Biochemist: The target is a flavin reductase like domain-containing protein from the Terrabacteria group.

Target sequence: MKLHPVDPKELTPGLLQAFGTKNALLTAGDWEHCNTMTIGWCQAGRLWNLPVCTVYVRPERYTYQFMEDQDYFTVSVLPEGEKKTMALCGSRSGRDMDKIKECGLTVRYGAGGAPFFEEAEAVLVCRKLYVQDMAPECVVAGQEKILPYYGEKGGWHRIYTGEIAEAYSAD

Starting minibinder: SEELRRLFRALSPEEKERAKDIIYDVIIEMAKNDGLVSKERAAELLREAAEENPDNPEVRRFLAEAAIVGDPDAFLDVIEN

This is the structural model for those sequences.
């Protein structure tokens, strides 16, 4: 089964759950240069009466510059069992290797020329609407669970919320 | 590391497949928490995986060495050639 477009305003509960619970590839760039990384944190839903997707990137990640430079980003959920791809994209830096070529991923282009992967079982193509840095003073509770993510292990995430301009499913 | 590579190359094809699966799982667990995982946590996960494979002494030796190394890039270099 290959990817076919679905209405972003009519995402099924199963698709919404996939982006909220499965590991995925966050991708940004264009035909000339793009980068991907494994993410475990993503939320898809509704904000400003739009279908939206929110992702989180630390300033230290190579993907950060692509997220900053591009108007669009994509989130691709891969089929279960793509462990090599998820491990490589989660641990290797795009500075040091071409992860897309190494993993044998086939790039497709959506709205705004945004890159995503043919091998995915679900894809969101997102137009960046809102960015905000997480800040320690904004943590109102759960500090013992939240603060260990930050400091020597890395900087506070930048929050990127985008409108879902296109969505695809392999069903 | 040369020792990690030597141990991996000595594994049977079945043992290599098992070792690779475990290494990928550890790396994915580290990645999904976006930097919460340290070398100590990686070592802990690898030691736990070794204990879960009592009938695979060569795989256990490889995982024990990987736990000492504690570097996902090194694991990937070894298992991917």
């Amino acid at each position: 089964m290959k990817l076919h477009p679905v209405d972003p305003k009519e995402l099924t509960p199963g698709l919404l759950q996939a982006f909220g619970t499965k590991n995925a590839l966050l991708t940004a760039g264009d035909w000339e240069h793009c980068n991907t990384m494994t993410i475990g944190w993503c939320q898809a839903g509704r904000l400003w009466n739009l279908p939206v997707c929110t992702v989180y990137v630390r300033p230290e990640r190579y993907t950060y510059q692509f997220m900053e430079d591009q108007d669009y980003f994509t989130v691709s959920v891969l089929p279960e069992g793509e462990k090599k791809t998820m491990a490589l994209c989660g641990s290797r830096s795009g500075r040091d290797m071409d992860k897309i070529k190494e993993c044998g991923l086939t790039v497709r282009y959506g709205a705004g020329g945004a890159p995503f992967f043919e091998e995915a079982e679900a894809v969101l193509v997102c137009r960046k609407l809102y960015v905000q840095d997480m800040a320690p003073e904004c943590v109102v509770a759960g500090q013992e669970k939240i603060l260990p993510y930050y400091g020597e292990k890395g900087g506070w995430h930048r929050i990127y919320t985008g409108e879902i301009a296109e969505a695809y499913s392999a069903d | 590391s040369e020792e990690l590579r030597r141990l991996f190359r000595a594994l049977s094809p079945e043992e290599k497949e098992r070792a690779k699966d475990i290494i990928y799982d550890v790396i994915i667990e580290m990645a999904k928490n976006d930097g919460l995982v340290s070398k100590e946590r990686a070592a802990e996960l690898l030691r736990e995986a070794a204990e879960e494979n009592p009938d695979n002494p060569e795989v256990r030796r490889f995982l024990a060495e990987a736990a000492i190394v504690g570097d996902p890039d090194a694991f990937l270099d070894v298992i991917e050639n």

Structural biologist: All the structures and binding effects here come from computation, not measurement.

Biochemist: The starting design is our template, and its Ile27 rests against target Ala87. Suppose I27V were present. Would it become a poorer binder?

Structural biologist: No, it is predicted to be about as good, so the template stays. Valine still reaches Ala87, suggesting that isoleucine's extra carbon adds little.

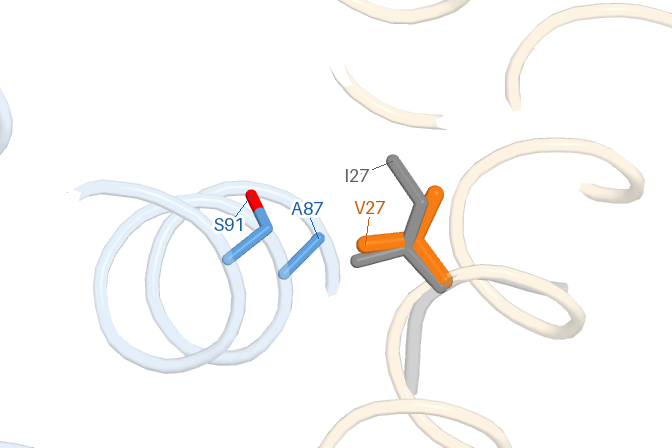
I27V beside target Ala87 and Ser91, with the old side chain gray, the new one orange and target residues blue. Only one of the repeated predictions is pictured each time, with dashes for its possible hydrogen bonds; the text follows the consensus of the predictions, so the two can differ.

Biochemist: L36Q changes a binder loop leucine that lies against target Tyr149. Would you keep this mutant or drop it?

Structural biologist: Either way; predicted binding doesn't shift, and the template retains leucine. Glutamine touches target Tyr149 and Arg58, so this spot seems to tolerate a polar side chain.

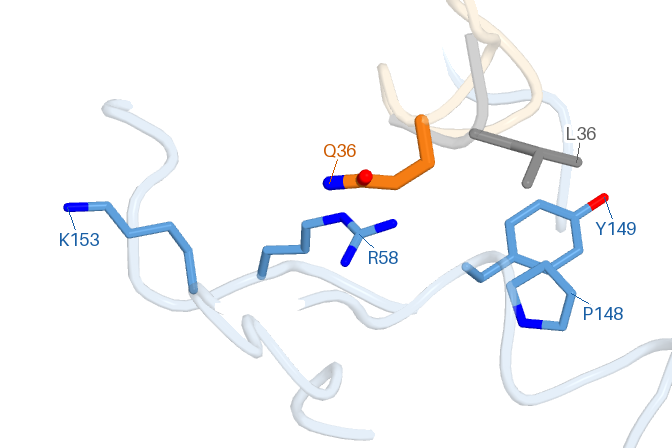
L36Q with target Arg58, Pro148, Tyr149 and Lys153.

Biochemist: Binder Ile28 sits against target Lys83, Met86 and Ala87, Leu36 meets target Tyr149, and Glu80 forms a salt bridge with target Lys84. What do I28E, L36V and E80R together do to affinity?

Structural biologist: They lower it in the prediction. Glu28 hydrogen-bonds to target Asn23 but retains only Met86 of its old partners, while Val36 still touches Tyr149. Arg80 pairs with target Glu102 but approaches the target's positive Arg92. Lost packing and repulsion could both contribute.

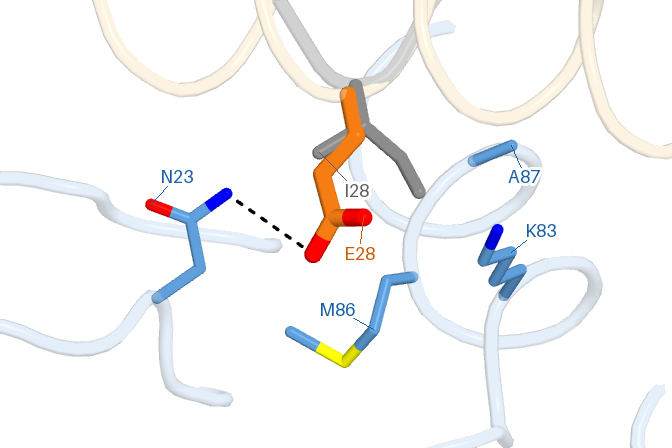
I28E with target Asn23, Lys83, Met86 and Ala87.

Biochemist: Suppose I28W alone replaced that isoleucine on target Lys83, Met86 and Ala87. Would this be a poorer binder?

Structural biologist: Yes, a poorer one, as modelled. Tryptophan hydrogen-bonds to target Asn23 but leaves Ala87. The binder also loses a backbone hydrogen bond to target Trp41 and Asp77's salt bridge with target Arg92, so the bulky ring may disturb how it sits.

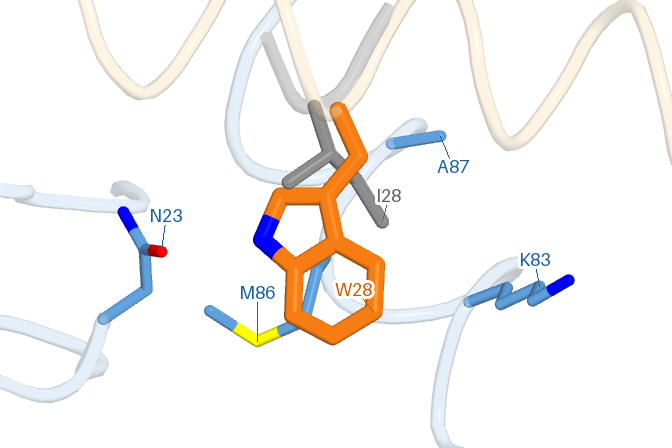
I28W among target Asn23, Lys83, Met86 and Ala87.

Biochemist: A10G, in the binder's first helix, comes with V37G and S38D in a loop. None of the original residues touches the target consistently. Keep or drop?

Structural biologist: Keep it; predicted binding improves, and this becomes the template. Asp38 forms a salt bridge with target Lys153, while neither glycine makes a lasting contact. Binder Lys32 gains a backbone hydrogen bond with target Gly40, and Leu36 settles against target Ser91. The charge pair and a more pliable loop may help, but no mutation can be credited alone.

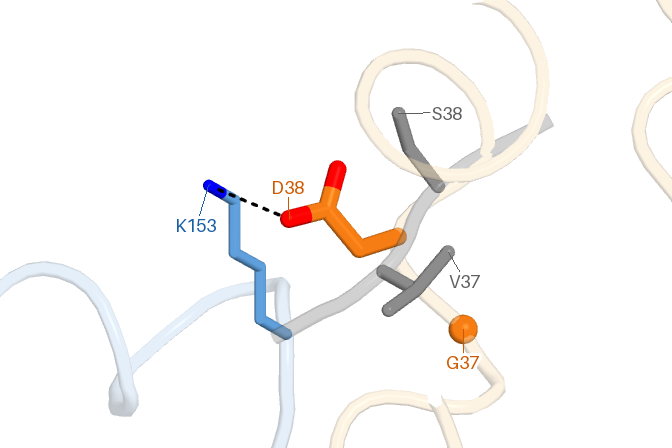
S38D and V37G with target Lys153.

Biochemist: Binder Leu36 now meets target Ser91, Glu51 has no regular target partner, and Asp73 pairs with target Arg92. What do L36D, E51A and D73E do to affinity?

Structural biologist: Nothing meaningful; computed affinity holds steady, and the template stands. Asp36 forms a salt bridge with target Arg61, and Ala51 stays uninvolved. Glu73 leans on Arg92 without the salt bridge and nears the target's negative Asp96. Gains and losses may cancel.

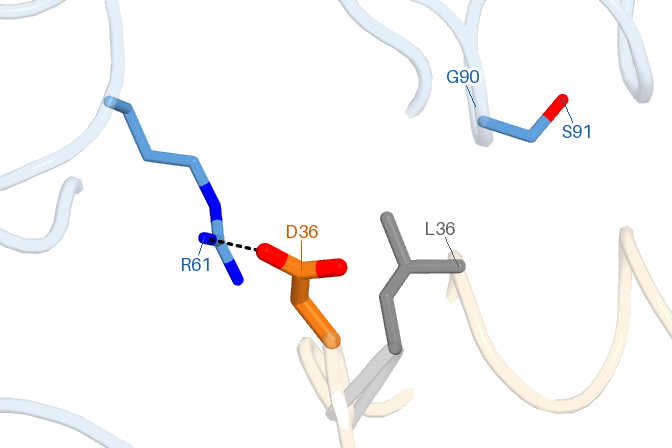
L36D with target Arg61, Gly90 and Ser91.

Biochemist: Binder Asn33 grazes target Trp41 and Tyr149, Leu36 contacts target Ser91, and Asp38 pairs with target Lys153. Suppose N33R, L36T and D38Y were present. Would binding be poorer?

Structural biologist: Yes, it is predicted to be. Arg33 makes only glancing contacts, Thr36 hydrogen-bonds to the backbone of target Pro148, and Tyr38 finds no stable partner. Losing both the Lys153 salt bridge and the backbone bond to target Gly40 plausibly explains the decline.

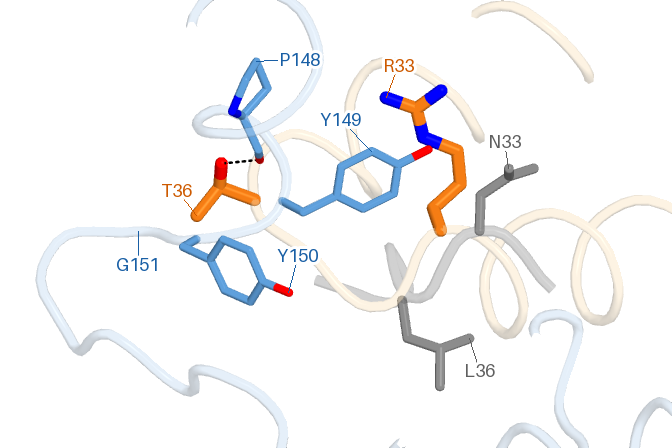
L36T and N33R near target Pro148, Tyr149, Tyr150 and Gly151, with the old binder overlaid on the new pose.

Biochemist: On the current template, I27V again shortens the side chain facing target Ala87. Would you keep it or drop it?

Structural biologist: Either way; modelled binding doesn't move, so isoleucine remains. Valine preserves the Ala87 contact, which is apparently enough.

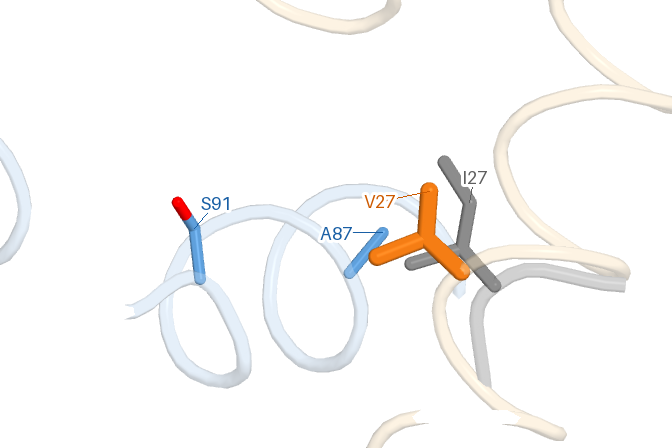
I27V with target Ala87 and Ser91.

Biochemist: Binder Lys32 hydrogen-bonds to target Gly40, backbone to backbone. What does K32A do to affinity?

Structural biologist: It raises predicted affinity, and Ala32 joins the template. The backbone bond persists, so the contacts don't explain the gain. Perhaps alanine favors the helix, or removing a positive charge suits a site rich in lysine and arginine.

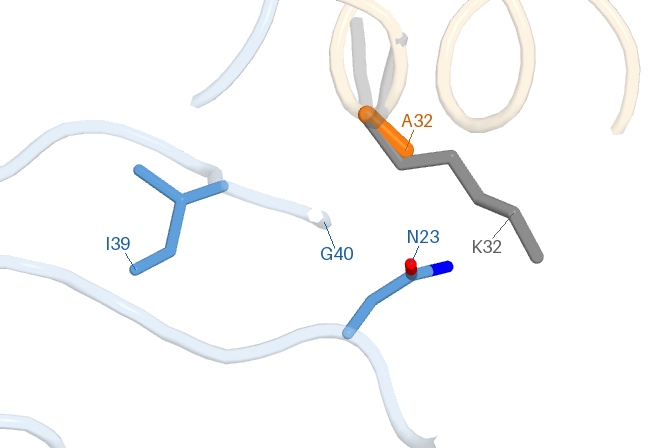
K32A with target Asn23, Ile39 and Gly40.

Biochemist: In this template, Asn33 hydrogen-bonds to target Trp41. Suppose N33K were present. Would the mutant be a poorer binder?

Structural biologist: Yes, a poorer one by the computation. Lysine loses that bond and only brushes target Tyr149, while binder Asp38 fits less closely against target Lys153. A short, neutral amide probably suits this aromatic neighborhood better than a long, positive side chain.

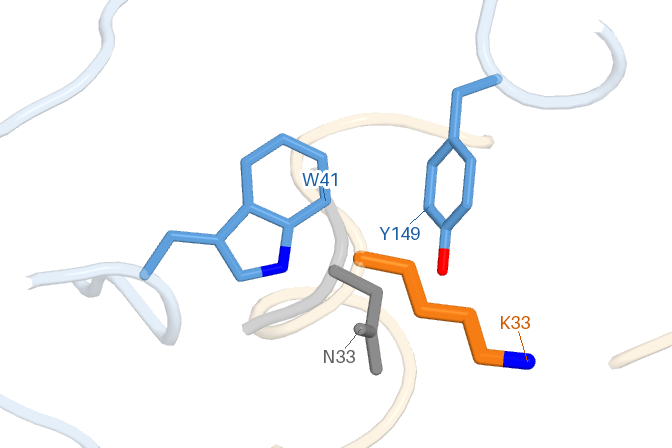
N33K with target Trp41 and Tyr149.

Biochemist: Binder Glu80 lies along target Lys84 and forms a salt bridge with it. Would you keep E80D or drop it?

Structural biologist: Either way; expected binding is about the same, and the template keeps glutamate. The shorter aspartate scarcely reaches target Lys84 and Leu88, which suggests that this salt bridge contributes little.

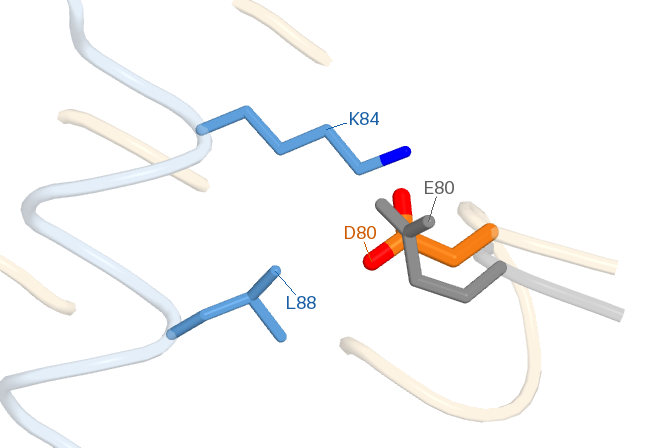
E80D with target Lys84 and Leu88.

Biochemist: Binder Asp73 makes a salt bridge with target Arg92. What does D73N do to affinity?

Structural biologist: It raises computed affinity, making this mutant the template. Asparagine hydrogen-bonds to Arg92 instead. Binder Asp77 already pairs with that arginine, so a neutral partner may hold it without crowding negative charges together.

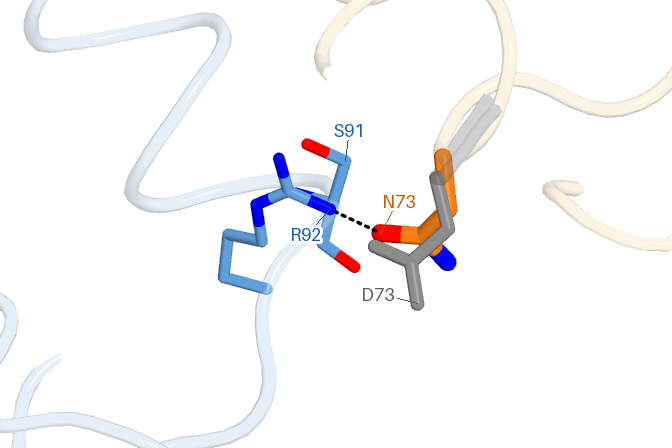
D73N with target Ser91 and Arg92.

Biochemist: Binder Ile27 still rests on target Ala87. Suppose I27V were added now. Would binding be poorer?

Structural biologist: No, it is modelled as about equal, and the template is unchanged. Valine keeps the contact, while binder Leu76 trades target Arg92 for target Ala87, seemingly an even exchange.

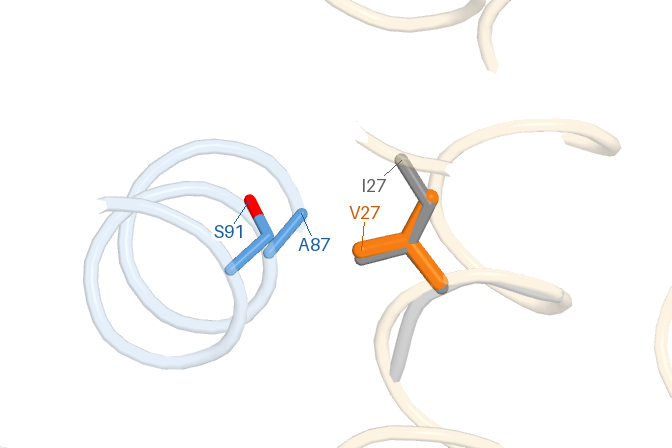
I27V alongside target Ala87 and Ser91.

Biochemist: Binder Asp25 pairs with target Lys83, Ile27 covers target Ala87, and Leu76 nestles against target Leu88 and Arg92. Would you keep or drop a mutant with D25Q, I27S and L76G?

Structural biologist: Drop it; predicted binding suffers greatly. Gln25 loses the salt bridge, Ser27 still touches Ala87, and Gly76 leaves Leu88 and hardly reaches Arg92. Reduced hydrophobic packing, the missing charge pair and a helix loosened by glycine may share the blame.

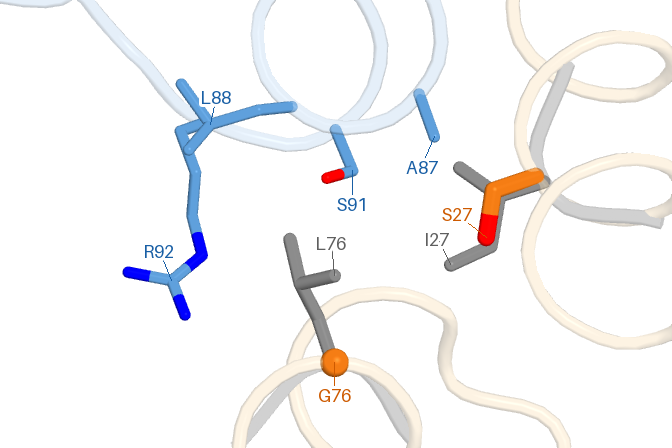
L76G and I27S with target Ala87, Leu88, Ser91 and Arg92.

Biochemist: Binder Asp21 pairs with target Lys83, Asn33 engages target Trp41 and Tyr149, and Leu76 contacts target Leu88 and Arg92. What do D21E, N33Q and L76Q do to affinity?

Structural biologist: They lower modelled affinity. Glu21 keeps the salt bridge, and Gln33 hydrogen-bonds to both aromatic residues. Gln76 bonds to target Ser91 but gives up Leu88, and binder Glu80 loses target Lys84. Lost hydrophobic contact at position 76 is a plausible cause, though it isn't isolated.

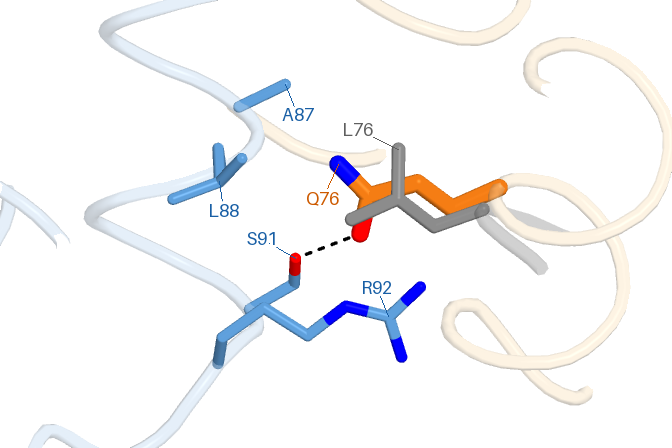
L76Q with target Ala87, Leu88, Ser91 and Arg92.

Biochemist: Met30, in the binder's second helix, has no persistent target contact. Suppose M30Q were present. Would this be a poorer binder?

Structural biologist: Yes, the prediction is poorer. Glutamine has no steady partner either, and binder Asp34 even gains a backbone hydrogen bond to target Arg61, so the contacts offer no explanation. Methionine may support the binder's own fold.

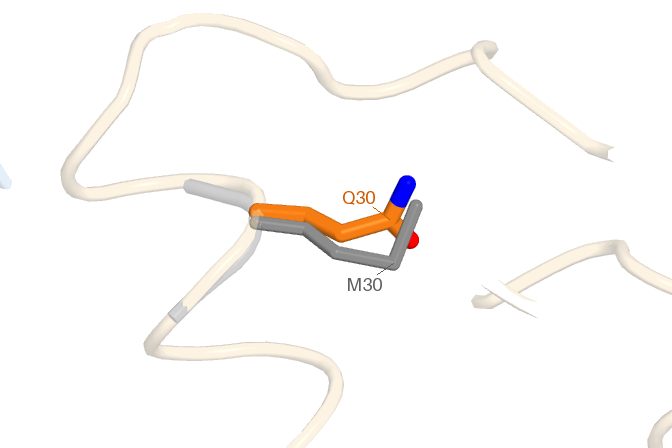
M30Q, with no target residue close enough to draw.

Biochemist: Which design comes out best overall?

Structural biologist: The template carrying A10G, K32A, V37G, S38D and D73N. It is predicted to bind far better than the starting design, and its interface is modelled with confidence.

Final sequence: SEELRRLFRGLSPEEKERAKDIIYDVIIEMAANDGLGDKERAAELLREAAEENPDNPEVRRFLAEAAIVGDPNAFLDVIEN

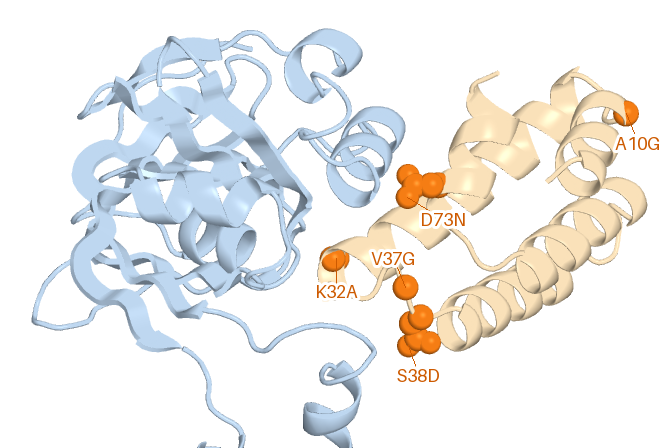
The whole final complex, with the target pale blue, the binder pale orange and side chains that differ from the start as orange spheres.

Biochemist: So what does this target want from a binder?

Structural biologist: The predictions favor hydrophobic side chains against the target helix running from Lys83 to Ser91, supplied by binder Tyr24, Ile27, Ile28, Ala31 and Leu76. Around them, acidic residues meet the target's positive charges: binder Asp21 and Asp25 with target Lys83, Asp34 with target Arg58 and Arg61, Asp38 with target Lys153, and Asp77 with target Arg92. Several of these are never varied alone, so their importance is inferred from the structure.

They also favor alanine over lysine at binder position 32, and neutral asparagines at 33 and 73 for hydrogen bonds to target Trp41 and Arg92. Valine at 27, glutamine at 36 and aspartate at 80 appear tolerated. They argue against tryptophan at 28, glutamine at 30 and lysine at 33. Less certainly, because other mutations accompany them, they disfavor a charge at 28, arginine at 80, and the loss of binder Asp38 or Leu76.